Redesigning a minibinder for a MATH domain protein

The target is a MATH domain-containing protein from Eutrema salsugineum.

Target sequence: MGNQPDEKFTWVIKNFSSLQSKRIYSDIFVVGSCRWRLVAYPKGNDMANHISLFLAVSNSEILPVGWRIHAKYSFTIVNQLSDKLSRHEESQQKWYDQNALAWGYRNIITLTKLNDKEGFLVNGKLIVAVKVEVLEVVGKFEESSPVMETIDGFQVLPSQTNREIFLGGFAKN

Starting binder sequence: MKLEKDYFMKIRKSNIGIDLIEIYKLLPNGEEALRGKIEIDENGKYYSAKNEEVKKILKKYFGID

Folding the sequences together gives this model.
């Protein structure tokens, strides 16, 4: 077994132009036995006039003490009118650990470019994708401890909305 | 901050600015093992727990079901 093949995750964000949330999360997906999610800032993470996009380790509490993950990833901003016009970002290799849970771009695409009606935002929908390859996992597993994953990272609000409000994520309900 | 026997919490920001409440267990060998996490945003909280023991801690101290 040489290299693991890349795994691709696609995130469809509906009603993007009407999002009010500072930050939104994709569904959790698994690559290389590691749990991941995309994190997006529809109006940027300390970066005006941009979308920020990050790949994050999810459920780090299930990883062994001292864990580190070496991952290769590349983002795609999908052009819904023509696949040839999709924007493919150069791949990056990053070490994830307890102090660096997410990596990505504060400036993945400008809101100006997104809204130019050239195929990235169509009917309020934005489609992003990530290819992820886990290159190395470092850390000792705890002996024989059962690991339970909470089915979701809950969004907890005072009412029914503690179930789901985020676009592109799992409906908790 | 101590929650109960062998459990404590840390409040910090992630490397991309997410506000975190981390629930740690102090292991017999002195290691601090992450067992639960609360991520806070403007519309609510996202959380996870390694097991049922930690879920009970989340409910008891943070009101999370």
């Amino acid at each position: 077994m040489g290299n693991q093949p890349d795994e691709k995750f696609t995130w469809v964000i509906k009603n993007f132009s009407s999002l009010q949330s500072k930050r939104i999360y994709s569904d959790i997906f698994v690559v290389g036995s590691c749990r991941w999610r995309l994190v997006a800032y529809p109006k940027g993470n300390d970066m005006a006039n941009h979308i920020s996009l990050f790949l994050a380790v999810s459920n780090s509490e299930i990883l062994p003490v001292g864990w580190r993950i070496h991952a290769k990833y590349s983002f795609t901003i999908v052009n819904q009118l023509s696949d040839k016009l999709s924007r493919h970002e150069e791949s990056q290799q990053k070490w994830y650990d307890q102090n660096a849970l997410a990596w990505g771009y504060r400036n993945i695409i400008t809101l100006t470019k997104l809204n130019d009606k050239e195929g990235f935002l169509v009917n309020g929908k934005l489609i992003v994708a990530v290819k992820v390859e886990v290159l190395e996992v470092v850390g000792k597993f705890e002996e024989s401890s059962p690991v339970m994953e909470t089915i979701d990272g809950f969004q907890v609000l005072p009412s029914q909305t503690n179930r789901e409000i985020f676009l592109g994520g799992f409906a908790k309900n | 901050m101590k929650l109960e026997k062998d459990y404590f919490m840390k409040i910090r920001k992630s490397n991309i600015g997410i506000d975190l409440i981390e629930i740690y267990k102090l292991l017999p060998n002195g290691e601090e093992a992450l067992r639960g996490k609360i991520e806070i945003d403007e519309n609510g909280k996202y959380y996870s727990a390694k097991n049922e023991e930690v879920k009970k801690i989340l409910k008891k101290y943070f009101g999370i079901d």

All structures and binding outcomes described here come from a prediction model and are not measurements.

1. What does E22Q+E39D do to the starting binder? The predicted effect is strongly negative. Glu22, in strand 3, hydrogen-bonds to target Gln98, and Glu39, in strand 4, to target Tyr25. Removing one charge and shortening the other side chain may disturb these bonds, but the variant has no reliable pose to inspect. The parent sequence, meaning the best design so far, changes only when a trial improves on it.

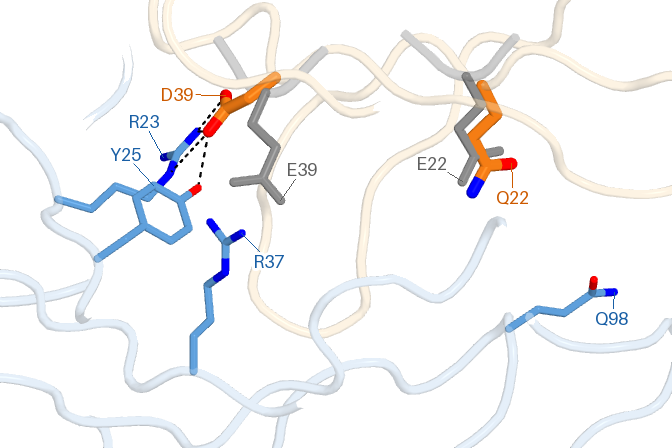
E39D and E22Q near target Arg23, Tyr25, Arg37 and Gln98, with old side chains gray, new ones orange and target residues blue. Dashes in these pictures mark polar contacts in a single prediction; the description keeps to bonds found in a majority of the models.

2. How does E39F+Y46W, in strands 4 and 5, fare? It is predicted to destabilize the complex greatly, leaving the binder's placement uncertain. Phenylalanine cannot reproduce Glu39's hydrogen bond to target Tyr25, and tryptophan may be too bulky where Tyr46 rests against target Phe154 and Gln155.

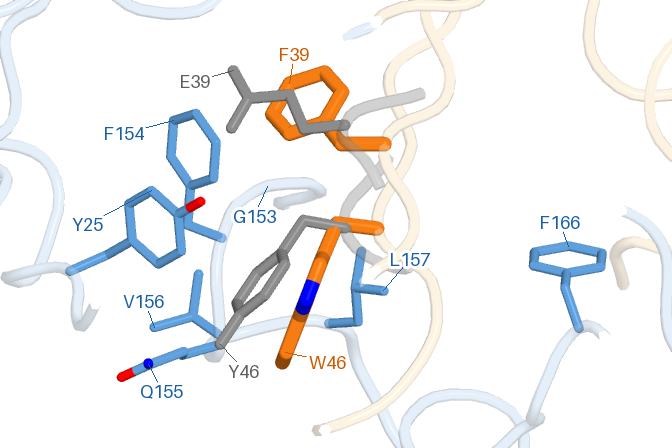
Y46W and E39F with target Tyr25, Phe154 and Gln155.

3. What comes of N43D+K45F, in a loop and the following strand 5? The pair is computed to be favorable and enters the parent sequence. The binder shifts, and position 43 trades a hydrogen bond to target Ser21 for backbone pairing with target Phe166. Where Lys45 only grazed target Gln155, Phe45 pairs with the backbone of target Glu164 and lies against that residue and Phe166. Binder Asp41 gains a salt bridge to target Arg163, while Ala49 loses its bond to target Glu61. Aromatic packing plausibly helps, though neither replacement is tested alone.

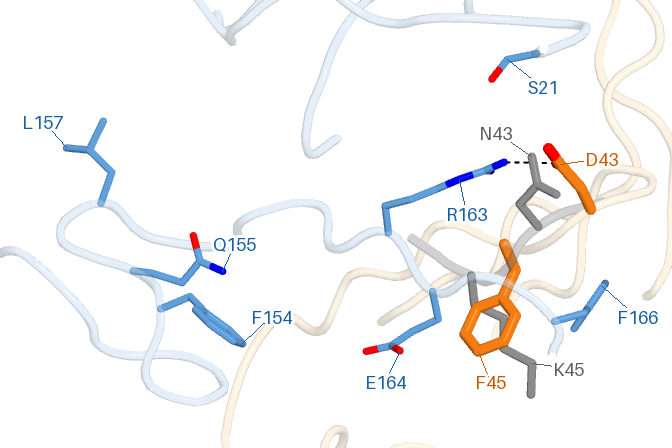
K45F and N43D with target Ser21, Gln155, Glu164 and Phe166.

4. What is the effect of N15Y+I18V, in a loop and strand 3? The calculation strongly disfavors it and finds no dependable pose. Asn15 sits against target Ala100 and hydrogen-bonds to the backbone of target Leu101 and Ala102, a job a large ring probably cannot do. Valine also offers less surface than Ile18 to target Arg23.

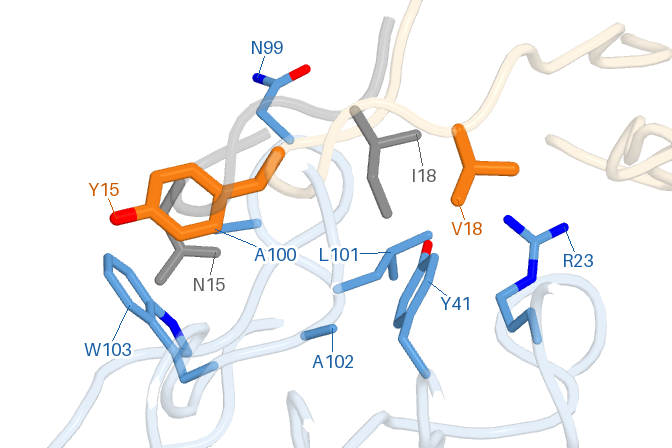
N15Y and I18V with target Arg23, Ala100, Leu101 and Ala102.

5. How does the complex respond to N15D+I16D+K37R? The variant is predicted to bind far more weakly, without a settled position. Unlike Asn15, aspartate cannot donate a side-chain hydrogen bond, and in place of loop residue Ile16 it would put charge against target Phe54 and Ala102. In strand 4, arginine keeps the charge with which Lys37 engages target Ser60 and Glu61, so the aspartates are likelier culprits.

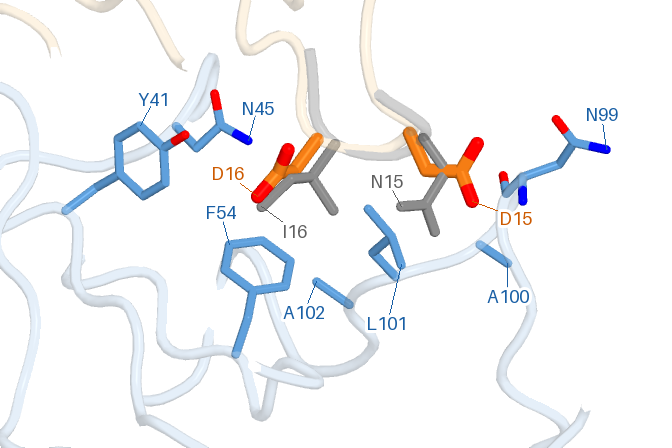
I16D and N15D, laid onto the earlier pose, with target Phe54, Ala100, Leu101 and Ala102.

6. What happens with E39Q+I40K+D43L, along strand 4 and the next loop? It is computed to be highly unfavorable, and no trustworthy arrangement emerges. Glutamine neutralizes Glu39, the partner of target Tyr25, and lysine brings positive charge to where Ile40 skirts target Arg23 and Phe166. Asp43 bonds to target Phe166 through its backbone, so leucine's role is unclear.

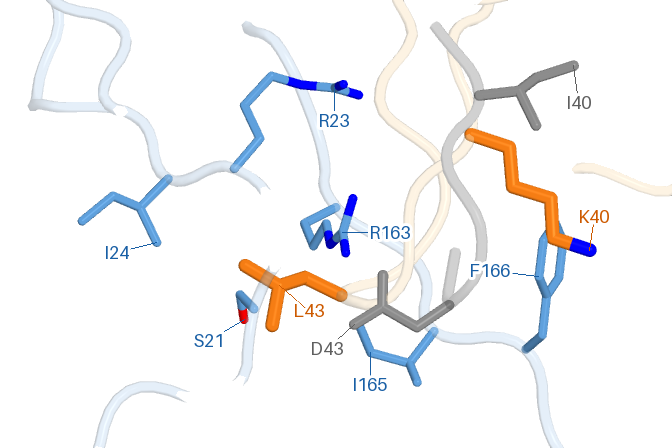
D43L and I40K, laid onto the earlier pose, with target Ser21, Arg23 and Phe166.

7. Where does I18D+K50N lead? The predicted effect is negative. Asp18 keeps isoleucine's contact with target Arg23, adding a salt bridge to it and a hydrogen bond to target Tyr41. In the loop after strand 5, Asn50 bonds to the backbone of target Glu61, which Lys50 only brushed. These gains do not explain the result, though stripping water from aspartate may cost more than its bonds return.

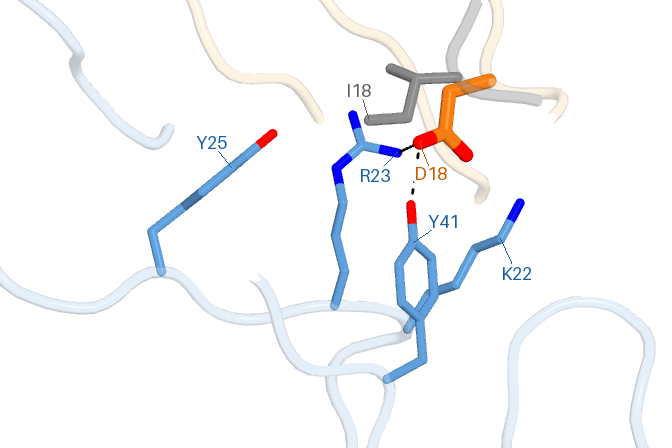
I18D with target Lys22, Arg23, Tyr25 and Tyr41.

8. What does I18H+L34T+Y47R do across strands 3, 4 and 5? It is predicted to destabilize the complex severely, with no credible pose. Ile18 lies against target Arg23, Leu34 against target Ser60 and Glu61, and Tyr47 against target Asn162 and Glu164. All become more polar, which may sacrifice too much packing at once.

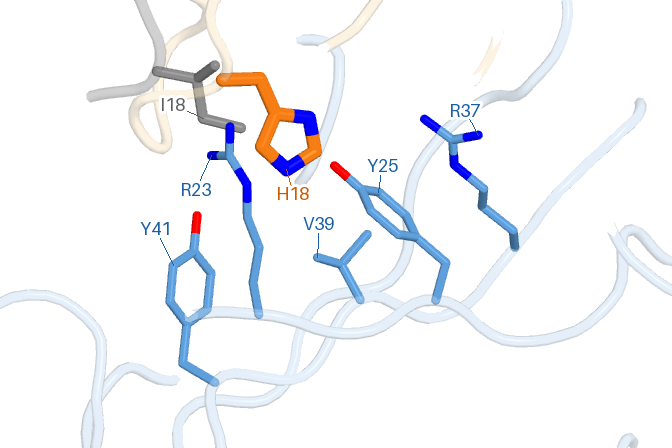
I18H with target Arg23, Tyr25 and Tyr41.

9. How does G44K+E52K+D65Q compare with the parent sequence? It is favored by the calculation, and all three replacements are carried forward. Lys44, in strand 5, makes only glancing contacts. Helix residue 52, formerly a glutamate at the edge of target Asp152, now rests against target Ile151, and terminal Gln65 bonds through its backbone to target Gln155. The binder shifts: Asp43 pairs with target Leu157 instead of Phe166, Met1 and Ile11 reach target Asn173 and Phe170, and Asp41 loses its salt bridges to target Arg23 and Arg163. Reduced negative charge may suit this acidic stretch of the target, but no replacement can be credited individually.

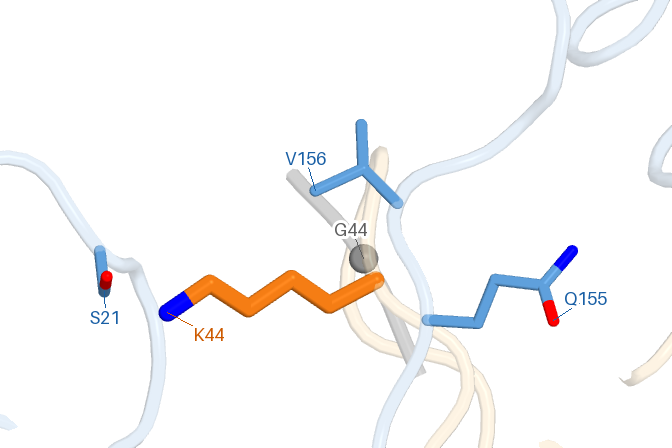
G44K, with the old binder laid onto the new pose, near target Ser21, Gln155 and Val156.

10. What follows from R12L+S48E, in strands 2 and 5? Much weaker binding is predicted, and the binder cannot be placed with confidence. Leucine cannot supply Arg12's hydrogen bond to the backbone of target Gln98. Ser48 bonds to target Glu61, which would probably repel a glutamate.

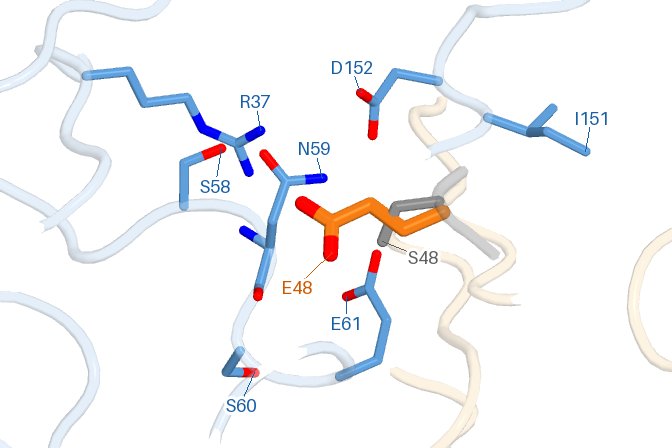
S48E, laid onto the earlier pose, with target Arg37, Glu61 and Asp152.

11. How is R35N+F45N+K50Y judged? The calculation disfavors it by a wide margin. Position 35, in strand 4, and position 50 stay marginal to target Glu61. Phe45, however, pairs with the backbone of target Gln155 and nestles against target Leu157 and Phe166, whereas Asn45 merely grazes target Gly168. The binder moves, losing the contacts of Met1, Ile11 and Asp43, which suggests the ring helps anchor this region.

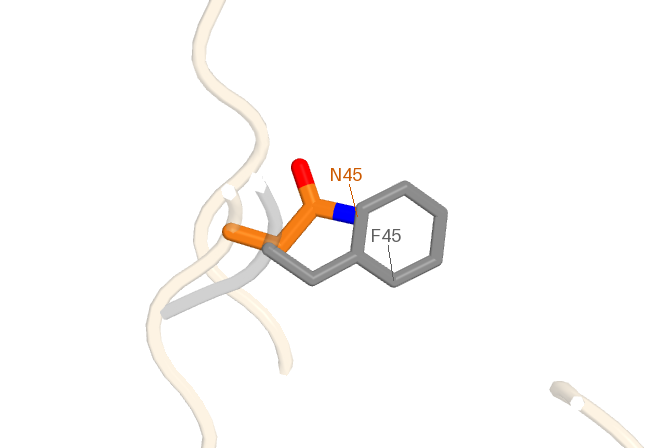
F45N, with the old binder laid onto the new pose and no target residue close enough to draw.

12. What results from L34N+K37L+D43W? The predicted effect is heavily negative. Asn34 and Leu37 both contact target Glu61, but Trp43 lacks aspartate's backbone pairing with target Leu157. In the shifted pose, binder Ile40 and Phe45 also lose backbone bonds to target Arg23 and Gln155. A bulky residue may fit this loop poorly, though the other replacements could contribute.

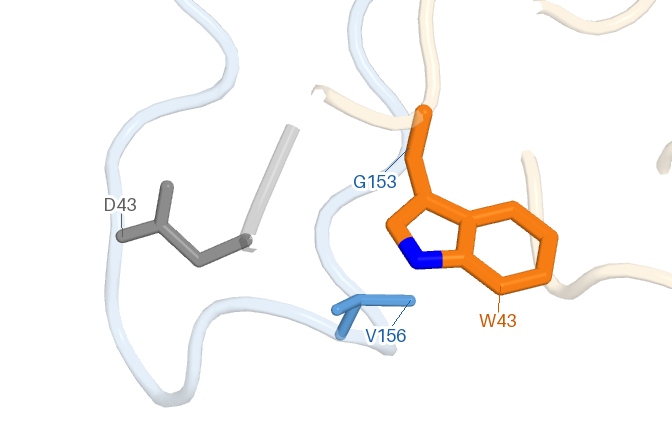
D43W, with the old binder laid onto the new pose, near target Gly153 and Val156.

13. What does A49M+K52Y change? It is computed to be very unfavorable. Tyr52 still touches target Ile151, but Met49, in strand 5, exchanges alanine's backbone pairing with that residue for a bond to target Glu61. The binder shifts and Asp43 loses target Leu157, so the larger side chains may disrupt the strand's alignment.

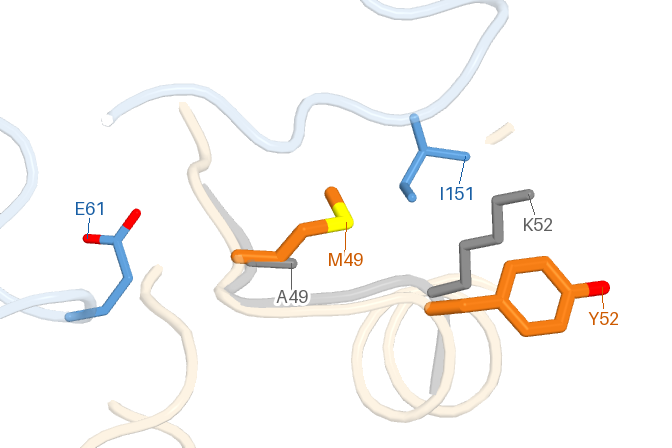
A49M and K52Y, with the old binder laid onto the new pose, near target Glu61 and Ile151.

14. How does N15Q+E39D+K50E perform? This variant is predicted to bind much more weakly. Gln15 preserves asparagine's contacts. Asp39 still bonds to target Tyr25 but no longer lies against it, and its salt bridge moves from target Arg37 to Arg23. Glu50 loses lysine's light contacts, perhaps repelled by target Glu61 and Glu149. The pose changes too, costing binder Ile40 and Asp43 their backbone bonds.

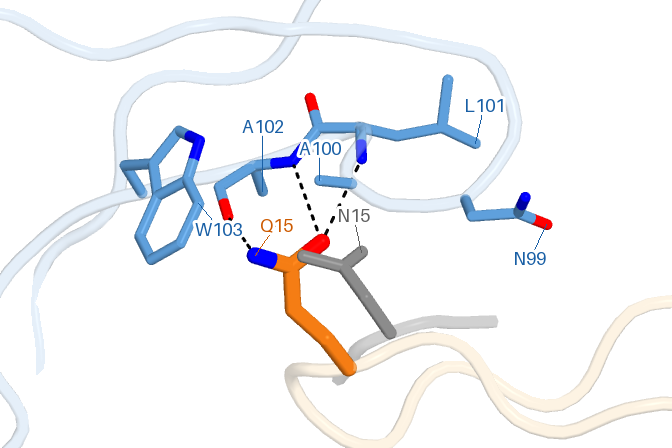
N15Q with target Ala100, Leu101 and Ala102.

15. What is the outcome of E31R+L34I+F62Y, in strand 4 and the helix? It is predicted to destabilize the complex. Arg31 still meets target Val65, and position 62 stays peripheral. Ile34 contacts target Gln98 instead of Ser60 and Glu61, while binder Tyr47 and Met1 lose target Phe154 and Asn173. Leucine's shape may fit better, but the cause is not isolated.

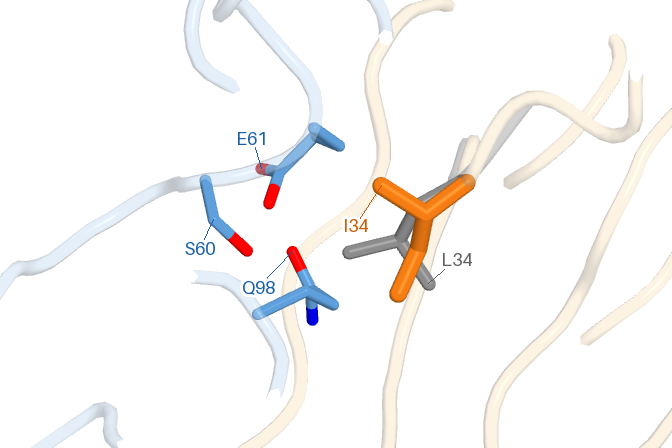
L34I with target Ser60, Glu61 and Gln98.

16. What happens under R12E+E39S? The calculation strongly disfavors it, yielding no reliable pose. Glutamate cannot donate Arg12's hydrogen bond to the backbone of target Gln98. Serine lacks the charge, and probably the reach, with which Glu39 engages target Arg37 and Tyr25.

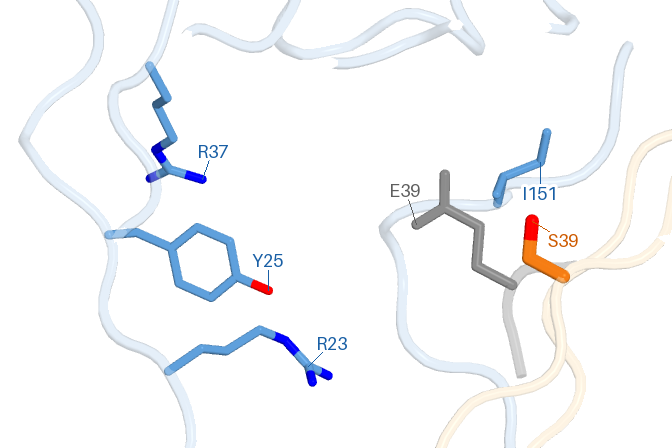
E39S with target Arg23, Tyr25 and Arg37.

17. What does I40W+Q65H bring? The predicted effect is about neutral, so the parent sequence stays. Trp40 keeps the backbone bond to target Arg23 and adds packing against target Phe166. His65 loses the bond to target Gln155, and binder Asp41 and Tyr47 lose some packing, so gains and losses may cancel.

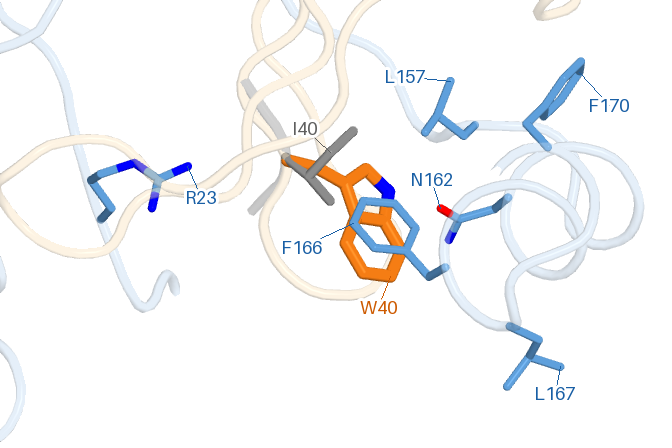
I40W with target Arg23, Leu157, Phe166 and Phe170.

18. How does R12S+Y47N turn out? Its computed effect is strongly unfavorable, and the pose becomes uncertain. Serine is probably too short to reach target Gln98 as Arg12 does. Tyr47 covers target Asp152, Gly153 and Phe154 while pairing with Gly153's backbone, and asparagine would offer much less surface.

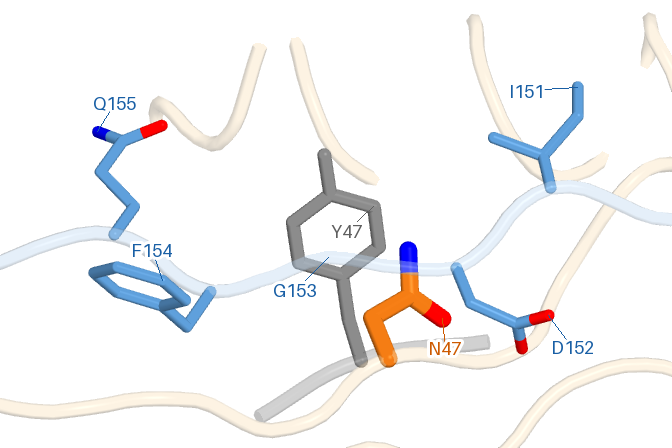
Y47N, laid onto the earlier pose, with target Asp152, Gly153 and Phe154.

19. What is the effect of K52A+K55Y, both in the helix? Weaker binding is predicted. Both lysines lie against target Ile151, whereas Ala52 only skims target Glu149 and Tyr55 makes no lasting contact. The binder shifts, and Met1, Ile11 and Asp43 lose their partners. The long, flexible lysines probably help hold the pose.

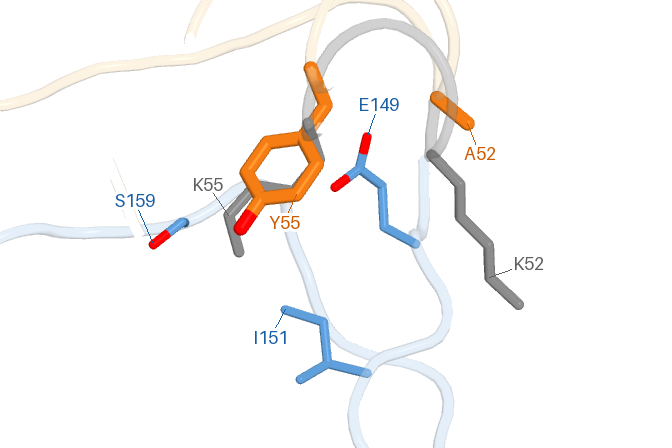
K55Y and K52A with target Glu149, Ile151 and Ser159.

The best design overall comes from trial 9 and carries N43D+G44K+K45F+E52K+D65Q. It is predicted to bind far more tightly than the starting binder, with a confidently modelled interface.

Final binder sequence: MKLEKDYFMKIRKSNIGIDLIEIYKLLPNGEEALRGKIEIDEDKFYYSAKNKEVKKILKKYFGIQ

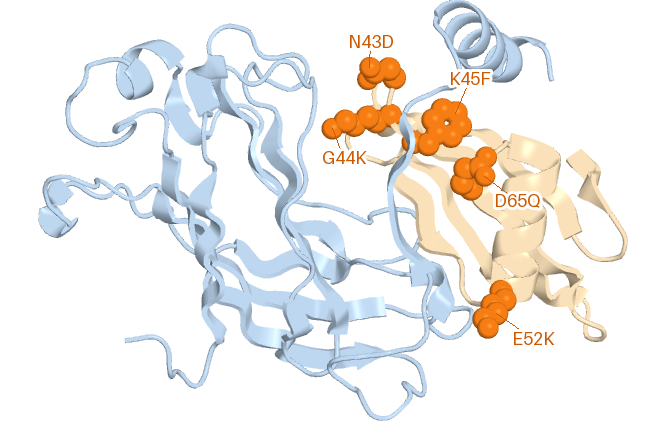
The final complex, with the target pale blue, the binder pale orange and side chains that differ from the start as orange spheres.

What does this target want from a binder? Since every trial combines replacements, the preferences at single positions are inferences. The predictions favor backbone pairing of binder residues 43, 45, 47 and 49 with the target stretch from Ile151 to Leu157. Aromatic side chains at 45 to 47 cover target Leu157, Phe166, Tyr25 and Phe154, with small residues at 48 and 49. Lysines at binder positions 52 and 55 lie against target Ile151, and Ile11 and Ile21 against target Phe170.

Elsewhere, the predictions favor a long hydrogen-bond donor at binder position 12 for target Gln98, a compact amide at 15 for the backbone of target Leu101 and Ala102, and glutamate at 39 for target Tyr25 and Arg37. Aliphatic residues suit 16, 18 and 34, facing target Phe54, Arg23 and Glu61, while 40 appears to tolerate a large ring. The calculations argue against bulk at binder positions 43 and 49, acidic residues at 48 and 50, and trading nonpolar packing for polar groups, even when new hydrogen bonds appear.